The target was vitellogenin-1 (vit-1) from Caenorhabditis elegans.

Target sequence: SVCKVQKNQIRTFDDVLYNTPLTTCYSLIAKDCSEEPTFAVLSKKTEKNSEEMIIKVIRGEQEIVAQLQNEEIRVKVDGKKILSEDYSAHQIERLGESDIVIELPEGEVRFDGYTIKTQLPSYSRKNQLCGLCGNNDDESTNEFYTSDNTETKDIEEFHRSYLLKNEECE

Starting antibody Fv, with VH and VL each numbered sequentially: VH: EVQLVQSGAEVKKPGSSVKVSCKASGGTFSNYGISWVRQAPGQGLEWMGVIIPIFGTANYAQKFQGRVTITADESTSTAYMELSSLRSEDTAVYYCARGKYRGSYFDYWGQGTLVTVSS VL: NFMLTQPHSVSESPGKTVTISCTRSSGSIASYYVQWYQQRPGSAPTTVIYEDNQRPSGVPDRFSGSIDSSSNSASLTISGLKTEDEADYYCQSYDSSTHWVVFGGGTKLTVL

Structure prediction before any mutation:
């Protein structure tokens, strides 16, 4: 299963396509919402009217932040910039100047500054995933579940429930 | 131990199709990309494509676009490569290879399947 | 979009060291990881080096990989050559613009 975030749209793990006007505040894209969470993927826009994103991946006790700067992906692990020669030590693979893959416990996240692809096995974590990418339950219904697990058909309510708003972002 | 076991050798006539299977065992199937690589007699390795959704499902080398279809069945841990409109130049050993997500490197290879195209 | 050029053949005596080059025709060799595969006659390839200089489990430390940005090339170095090292060797890199895998033409190593 793959969730794709690009050009203000999300195609969920369950193949549901909808508009998601991401903001300069982080939104939860996909998370292991089991009793023992193993990862979370978050994203925000670099600027209000940009298609360029910043990705944050929380994996175990590590926080990985990546963004495109000057046509090149810049990666920080726990706030420290790392060079491509050190990527493999952090289970990160450089595919090109602007394209990386970050390993997850049972999947991966690919990011190039403009597109986020989160890939998980189809058998993994049914009904235990949460976020804007949905729950990976093989159903393509119009039903969305907010962060407090409330069913809604209101896409804005769905989006707001995963938004990490603060005073420094819009 | 991870193993990739491919279907047996095939002899085909020009203009027909072949479908080669690649069954994974001893490890996780769906977390990895399965690429297909061929090798004509006495020649080097030629990448044909991968089942990783760069465009949503699979990605193919331009040379094979329109003739190759790569699919996977997660319930059986099996990938398939179907090559149509066969020509004598398609005579080769066809390998499947596993790699992380898109086969940026391959950690395991199948044993190879010889496909002979002759009249 | 680019080619990886390898020598057609190299040969060396048992116990000696050989280096096989892999030169990228356009774009920087350093921008993408290079892998090396060994293929003995009649057998499937196996990985001997990944991510420029990493060895898979079970590959002896006499196999090493390196990158030379000034010549825009990668190298596979095999020290303490053994007759079992006689094989074809392929380098491989990646094209991010098309997301395609590119193999070098292959090098036949003969151990005399």
């Amino acid at each position: 299963s793959v969730c794709k975030v690009q050009k203000n749209q999300i195609r969920t793990f369950d193949d549901v396509l909808y508009n998601t006007p991401l903001t300069t505040c982080y939104s939860l894209i996909a998370k292991d919402c089991s009793e023992e969470p193993t990862f979370a993927v978050l994203s925000k826009k670099t600027e209000k009217n940009s298609e360029e994103m910043i990705i944050k991946v929380i994996r175990g006790e590590q926080e990985i932040v990546a963004q495109l700067q000057n046509e090149e992906i810049r990666v920080k692990v726990d706030g420290k910039k790392i060079l491509s020669e050190d990527y493999s030590a952090h289970q990160i693979e450089r595919l090109g100047e602007s394209d990386i893959v970050i390993e997850l416990p049972e999947g991966e996240v690919r990011f190039d500054g403009y597109t986020i692809k989160t890939q998980l096995p189809s058998y993994s974590r049914k009904n235990q995933l949460c976020g804007l990418c949905g729950n990976n339950d093989d159903e393509s219904t119009n039903e969305f579940y907010t962060s407090d697990n409330t069913e809604t058909k209101d896409i804005e309510e769905f989006h707001r429930s995963y938004l990490l708003k603060n005073e420094e972002c819009e | 131990e991870v193993q990739l076991v491919q279907s047996g050798a095939e002899v085909k006539k020009p203009g027909s199709s072949v479908k080669v299977s690649c069954k994974a065992s001893g490890g996780t199937f769906s977390n990895y990309g399965i690429s297909w690589v061929r090798q004509a007699p006495g020649q080097g390795l030629e990448w044909m494509g991968v089942i990783i959704p760069i465009f949503g499902t699979a990605n193919y080398a331009q040379k094979f676009q329109g003739r190759v279809t790569i699919t996977a069945d997660e319930s059986t841990s099996t990938a398939y490569m179907e090559l149509s409109s066969l020509r004598s130049e398609d005579t080769a050993v066809y390998y499947c290879a596993r790699g992380k997500y898109r086969g940026s490197y391959f950690d395991y290879w199948g044993q190879g399947t010889l496909v002979t195209v002759s009249s | 979009n680019f080619m990886l050029t390898q020598p057609h053949s190299v040969s060396e005596s048992p116990g000696k060291t050989v280096t096989i080059s892999c030169t990228r025709s356009s774009g920087s060799i350093a921008s993408y990881y290079v892998q090396w595969y060994q293929q003995r006659p009649g057998s499937a390839p196996t990985t001997v080096i990944y991510e420029d200089n990493q060895r898979p489990s079970g590959v002896p430390d006499r196999f090493s990989g390196s990158i030379d940005s000034s010549s825009n090339s990668a190298s596979l170095t095999i020290s303490g050559l053994k007759t079992e090292d006689e094989a074809d060797y392929y380098c491989q890199s990646y094209d991010s613009s098309t997301h395609w895998v590119v193999f070098g033409g292959g090098t036949k190593l003969t151990v005399l």

Every structure and binding outcome described here was computed, and none was measured.

The first mutant carried two VH swaps, G to A at position 33 in CDR-H1 and I to F at position 54 in CDR-H2. According to the prediction, it held the target as poorly as the starting design, which remained the reference, meaning the best design so far. Neither antibody settled into a reliable pose, so there were no contacts to compare.

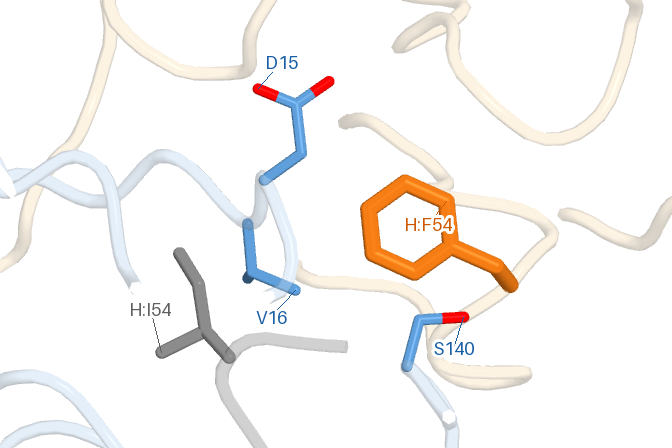
VH I to F at position 54 is shown with the old binder laid onto the new pose, the old side chain in gray, the new in orange, and target D15, V16 and S140 in blue. Only one of the repeated predictions is pictured each time, with dashes for its possible hydrogen bonds; the description keeps to bonds found in a majority of the models.

The second mutant combined G to A at VH position 33 with Y to W at VH position 105 in CDR-H3. The computed verdict was an equally poor binder. Even with a larger aromatic ring in this loop, the antibody had no dependable placement on the target.

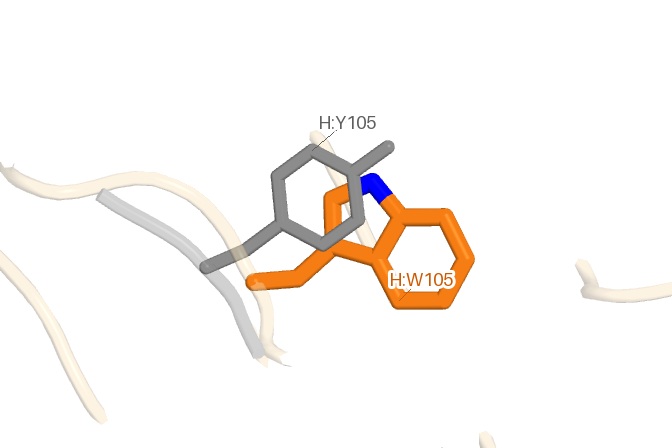
VH Y to W at position 105 is shown with the old binder laid onto the new pose and no target residue near enough to draw.

With N to Y at position 31 and G to A at position 33, both in CDR-H1 of VH, modelled binding was on par with the weak reference. Tyrosine offered a broader surface than asparagine, but the pose remained too uncertain to assign it a partner.

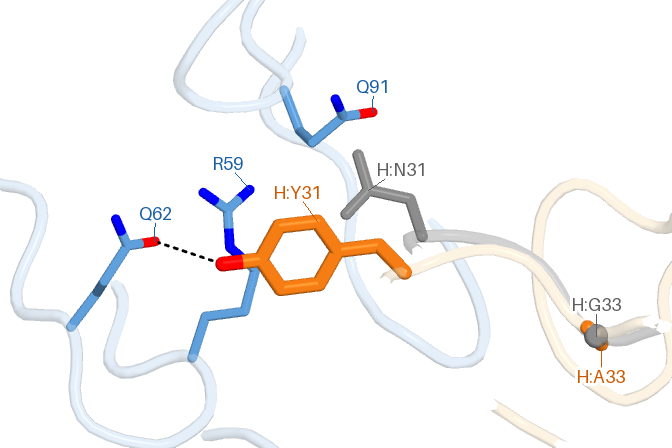
VH N to Y at position 31 and G to A at position 33 appear with target R59, Q62 and Q91, the old binder laid onto the new pose.

Following S to R at VH position 30, again with G to A at VH position 33, predicted binding was unaltered. CDR-H1 gained a long, positively charged side chain without finding a convincing site, and the starting design stayed the reference.

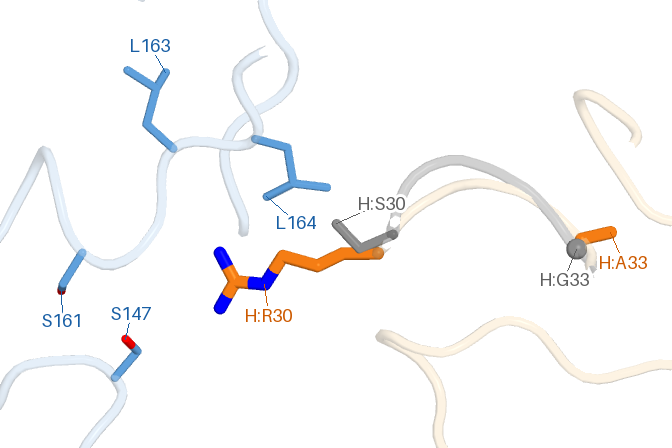
VH S to R at position 30 and G to A at position 33 appear with target S147, S161, L163 and L164, the old binder laid onto the new pose.

The next mutant carried three VH swaps: T to P at position 28, N to D at position 31 and S to T at position 104. According to the prediction, it was far better at holding the target, and it became the reference. A well-defined pose emerged. In CDR-H1, VH P28 rested against target N166 and E168, while VH D31 lay against target L164 and formed both a salt bridge and a backbone hydrogen bond with target K56. In CDR-H3, VH T104 only grazed target D78. Aspartate supplied a charge complementary to the lysine, and proline may have stiffened the loop, but the gain could not be assigned to any single swap.

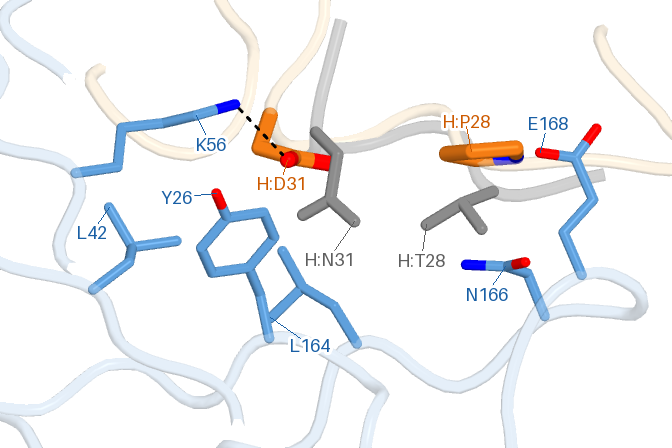
VH N to D at position 31 and T to P at position 28 appear with target Y26, L42, K56, L164, N166 and E168, the old binder laid onto the new pose.

Another VH mutant combined P to T at position 28, G to A at position 33 and T to S at position 104. The computed verdict was a severely impaired binder. The defined pose vanished, taking with it the contacts of VH P28 with target N166 and E168 and the light touch of VH T104 on target D78. VH D31 was still present, so it was not sufficient in this setting.

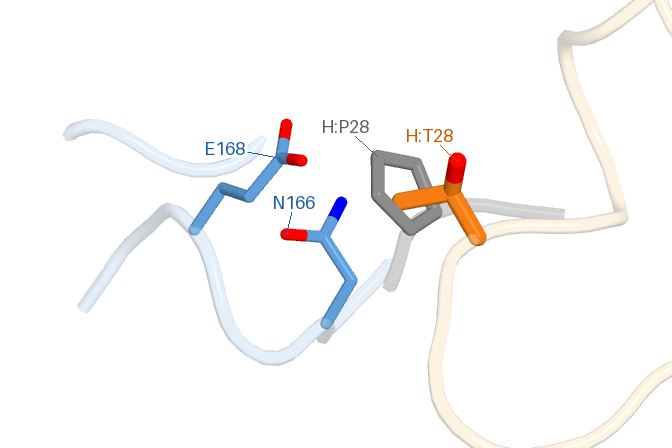
VH P to T at position 28 is shown with target N166 and E168.

With G to A at VH position 33 alone, modelled binding was far looser than that of the reference. The glycine had made no lasting target contact, yet adding one methyl group abolished the reliable pose. The loop probably needed either the small size or the backbone freedom of glycine. This swap could account for the preceding loss, and it may have masked any benefit from its companions in the first four mutants.

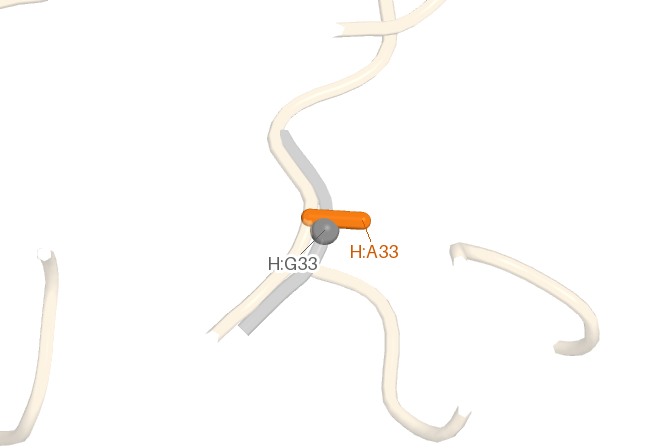
VH G to A at position 33 is shown with no target residue near enough to draw.

Following S to N at VL position 97 in CDR-L3, predicted binding was enhanced, and this mutant became the reference. Neither serine nor asparagine touched the target consistently, so the contacts did not explain the gain.

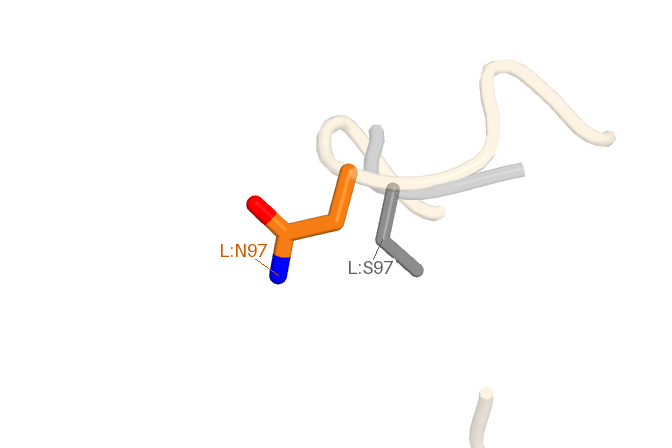
VL S to N at position 97 is shown with no target residue within drawing range.

According to the prediction, T to I at VH position 57 in CDR-H2 made the antibody no better or worse at holding the target. Threonine had only brushed target P37, whereas isoleucine settled against its nonpolar ring. Elsewhere, VH Y101 gained a backbone hydrogen bond to target E63, VH F55 lost one to target K31, and VH R102 shifted its packing from target E61 to D78. These changes may have cancelled out, and the swap was not kept.

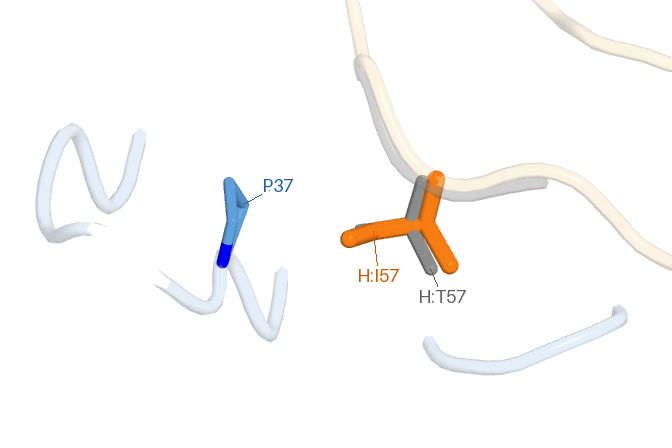
VH T to I at position 57 is shown with target P37.

The next mutant paired D to M at VH position 31 with R to K at VH position 102 in CDR-H3. The computed verdict was a greatly impaired binder. Methionine lay against target Y26 and L164 but lost both the salt bridge and the backbone hydrogen bond to target K56. Lysine preserved the hydrogen bonds that arginine had made with target E61 and E63, but not its packing against Q62 and E63. VH F55 also lost its bond to target K31. Either the missing charge pair or the smaller contact surface at position 102 could have been costly, and neither swap was kept.

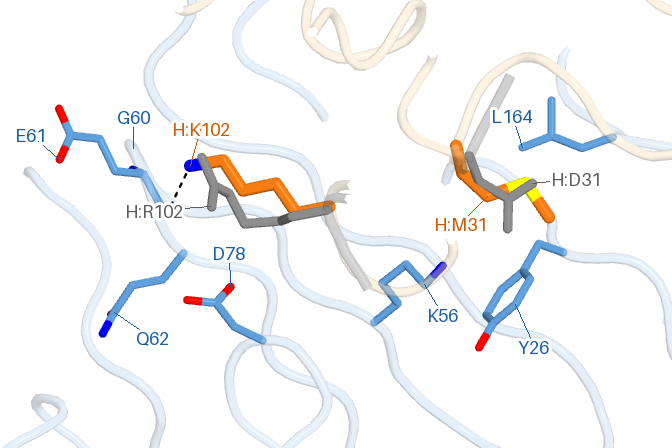
VH R to K at position 102 and D to M at position 31 appear with target Y26, K56, G60, E61, Q62, D78 and L164.

With Y to N at VL position 32 in CDR-L1, modelled binding was looser than that of the reference. Tyrosine had lain against target D78 and K80 and hydrogen-bonded to the D78 backbone. The shorter asparagine scarcely reached K80, and VH R102 lost its backbone hydrogen bond to target E63. In this background, the reach of tyrosine apparently helped to secure the target loop, and it was retained.

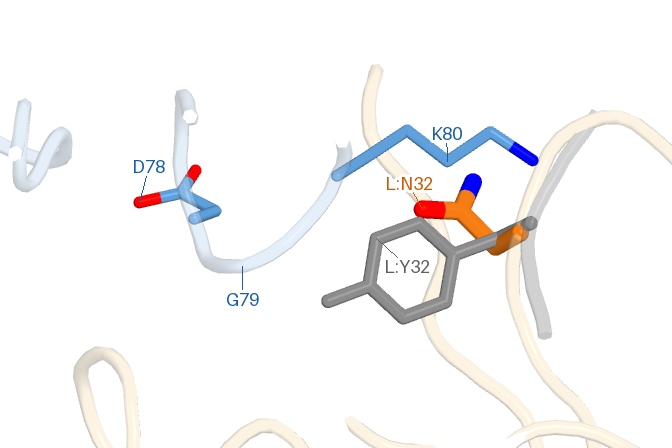
VL Y to N at position 32 is shown with target D78, G79 and K80.

Following Y to H at the same VL position, predicted binding was essentially unaltered. Histidine kept the hydrogen bond to the target D78 backbone and the contact with K80, while neighbouring VL Y33 gained contact with target G79. A smaller polar ring thus seemed an adequate substitute. The VH R102 bond to target E63 was lost here too, suggesting that its loss alone had not caused the previous decline. The reference stood.

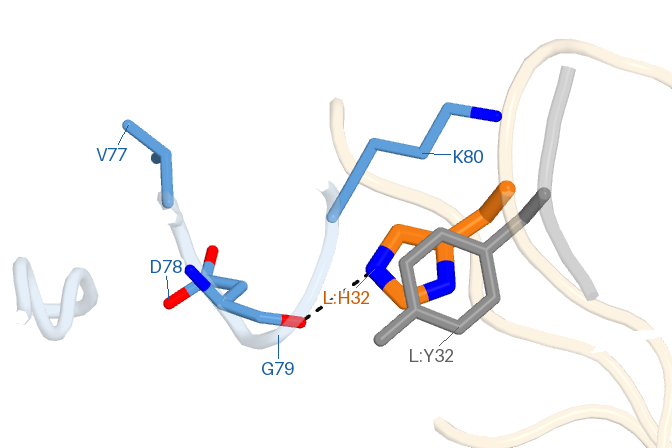
VL Y to H at position 32 is shown with target V77, D78, G79 and K80.

According to the prediction, G to S at VH position 99 in CDR-H3 made the antibody slightly better at holding the target, and this mutant became the reference. Neither residue had a stable target contact, but the surrounding interface shifted. VH D31 met target Y26, VH T104 met target G79, and VL H99 hydrogen-bonded to target D78, while VH Y101 let go of target K76 and D78. Serine may have acted indirectly by adjusting the shape of the loop.

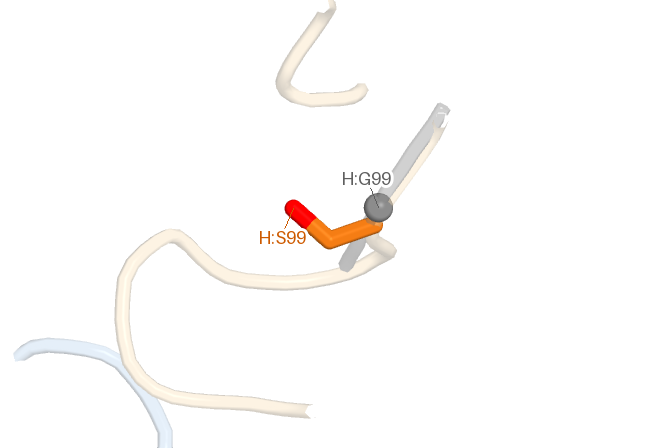
VH G to S at position 99 is shown with no target residue near enough to draw.

The next mutant joined V to A at VH position 50 in CDR-H2 with Y to N at VL position 32. The computed verdict was an equivalent binder, and neither swap was adopted. VH position 50 made no regular target contact in either form. VL Y32 had touched target D78 and K80 and, in this reference, bonded to the V77 backbone, whereas asparagine only skimmed K80. Meanwhile, VH Y101 regained target K76 and D78, which may have compensated. The cost of losing the tyrosine therefore seemed to depend on the rest of the antibody.

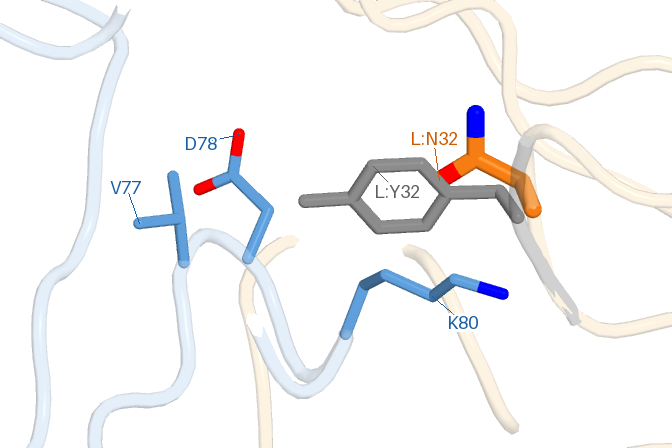
VL Y to N at position 32 is shown with target V77, D78 and K80.

With D to H at VH position 31, modelled binding was on par with the reference, which kept its aspartate. Histidine preserved the contacts with target Y26 and L164 and the backbone hydrogen bond to K56. In place of the salt bridge, it hydrogen-bonded to target K56 and E167, while VH P28 moved from target N166 and E168 to E167. Set beside the methionine mutant, this suggested that a polar link to K56 mattered more than a negative charge as such.

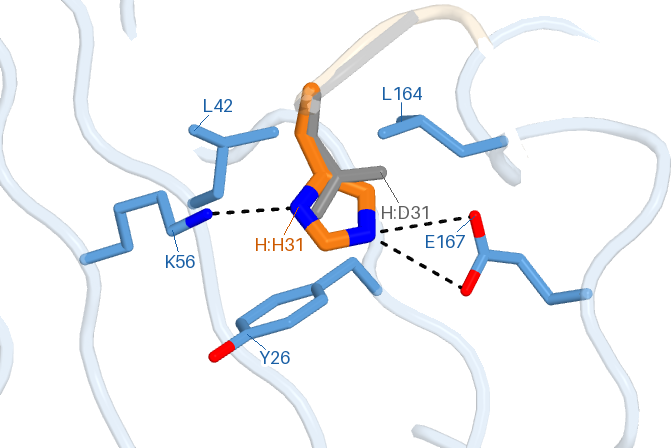
VH D to H at position 31 is shown with target Y26, L42, K56, L164 and E167.

Following T to S at VH position 104, predicted binding was reduced, and threonine stayed. It had rested against target G79, whereas serine, lacking its methyl group, made only glancing contact with target D78. Despite new hydrogen bonds elsewhere, VH D31, I54 and N59 lost their packing against target Y26, L42 and E61, respectively. The methyl group may have helped to seat this version of the antibody.

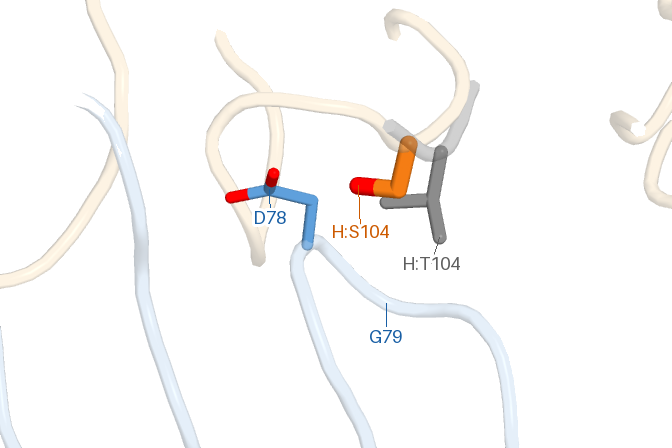
VH T to S at position 104 is shown with target D78 and G79.

Two VL swaps came next, Y to N at position 32 and T to N at position 98 in CDR-L3. According to the prediction, they made the antibody slightly better at holding the target, and both entered the reference. VL N32 again gave up the hold of tyrosine on target V77, D78 and K80 for a faint touch on K80. VL position 98 grazed target E61 before and after, and VL H99 lost its hydrogen bond to target D78. The contacts did not explain the small gain, and the swap at position 98 was never tested alone.

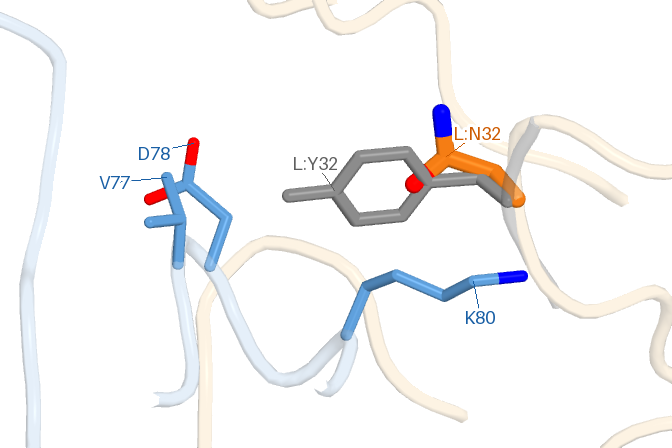
VL Y to N at position 32 appears with target V77, D78 and K80.

A further VH mutant combined V to A at position 50 with T to S at position 104. The computed verdict was an equivalent binder, so the reference stood. Position 50 still had no persistent contact, and serine again traded packing on target G79 for a slight touch on D78. VH R102 moved its hydrogen bond from the backbone of target E61 to that of G60 and gained contact with Q62 and E63, while VL Y94 lost its bond to target D78. The earlier penalty for serine was not apparent, perhaps because of the accompanying alanine or the altered VL.

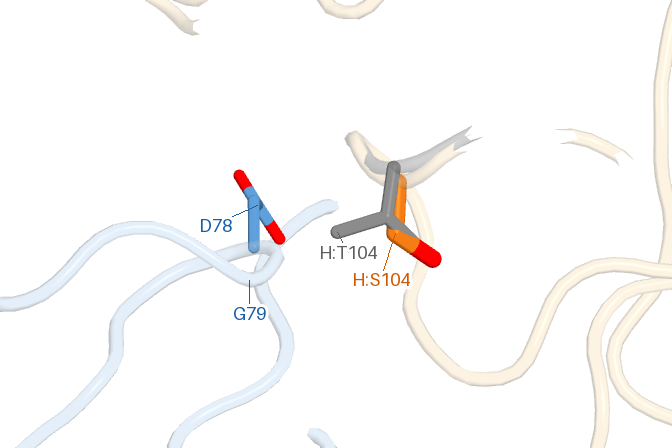
VH T to S at position 104 appears with target D78 and G79.

The best design overall thus carried P28, D31, S99 and T104 in VH, with N32, N97 and N98 in VL. It had a confidently modelled interface and was predicted to bind far better than the starting antibody.

Final sequence: VH: EVQLVQSGAEVKKPGSSVKVSCKASGGPFSDYGISWVRQAPGQGLEWMGVIIPIFGTANYAQKFQGRVTITADESTSTAYMELSSLRSEDTAVYYCARSKYRGTYFDYWGQGTLVTVSS VL: NFMLTQPHSVSESPGKTVTISCTRSSGSIASNYVQWYQQRPGSAPTTVIYEDNQRPSGVPDRFSGSIDSSSNSASLTISGLKTEDEADYYCQSYDSNNHWVVFGGGTKLTVL

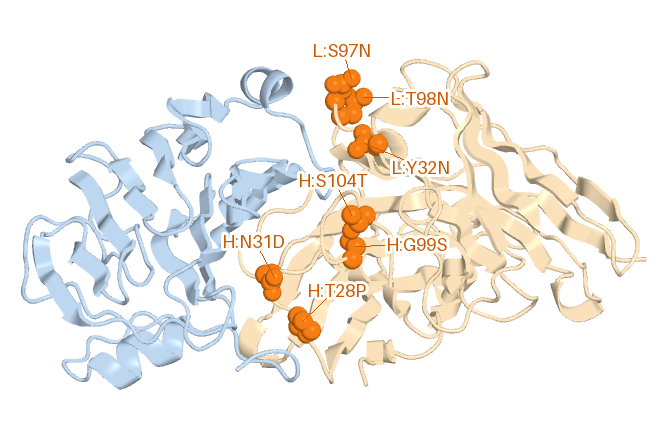
The whole final complex is shown with the target in pale blue, the binder in pale orange and the side chains that differ from the start as orange spheres.

Taken together, the predictions favored a CDR-H1 with proline at VH position 28, beside target N166 and E168, and a polar side chain at VH position 31 able to engage target K56, whether aspartate or histidine. In CDR-H2, hydrophobic VH I52, I54 and F55 covered a patch including target L28, P37, F39, L42 and I58. In CDR-H3, VH Y101 lay against target E63, V65 and G79, and the long, basic VH R102 bonded to target E61 and E63. VL H99 also engaged target E61, while VH G103 and VL A30, Y33 and Y94 held the target loop at D78 and K80. Most of these supporting roles were read from the model and were not tested by single swaps.

The predictions also favored threonine as the safer choice at VH position 104 and, without steady target contact, asparagine at VL position 97 and, slightly, serine at VH position 99. VL position 32 accepted tyrosine or histidine, but took asparagine without penalty only alongside other swaps. The changes most clearly to avoid for predicted binding were methionine at VH position 31 combined with lysine at VH position 102, and alanine in place of glycine at VH position 33.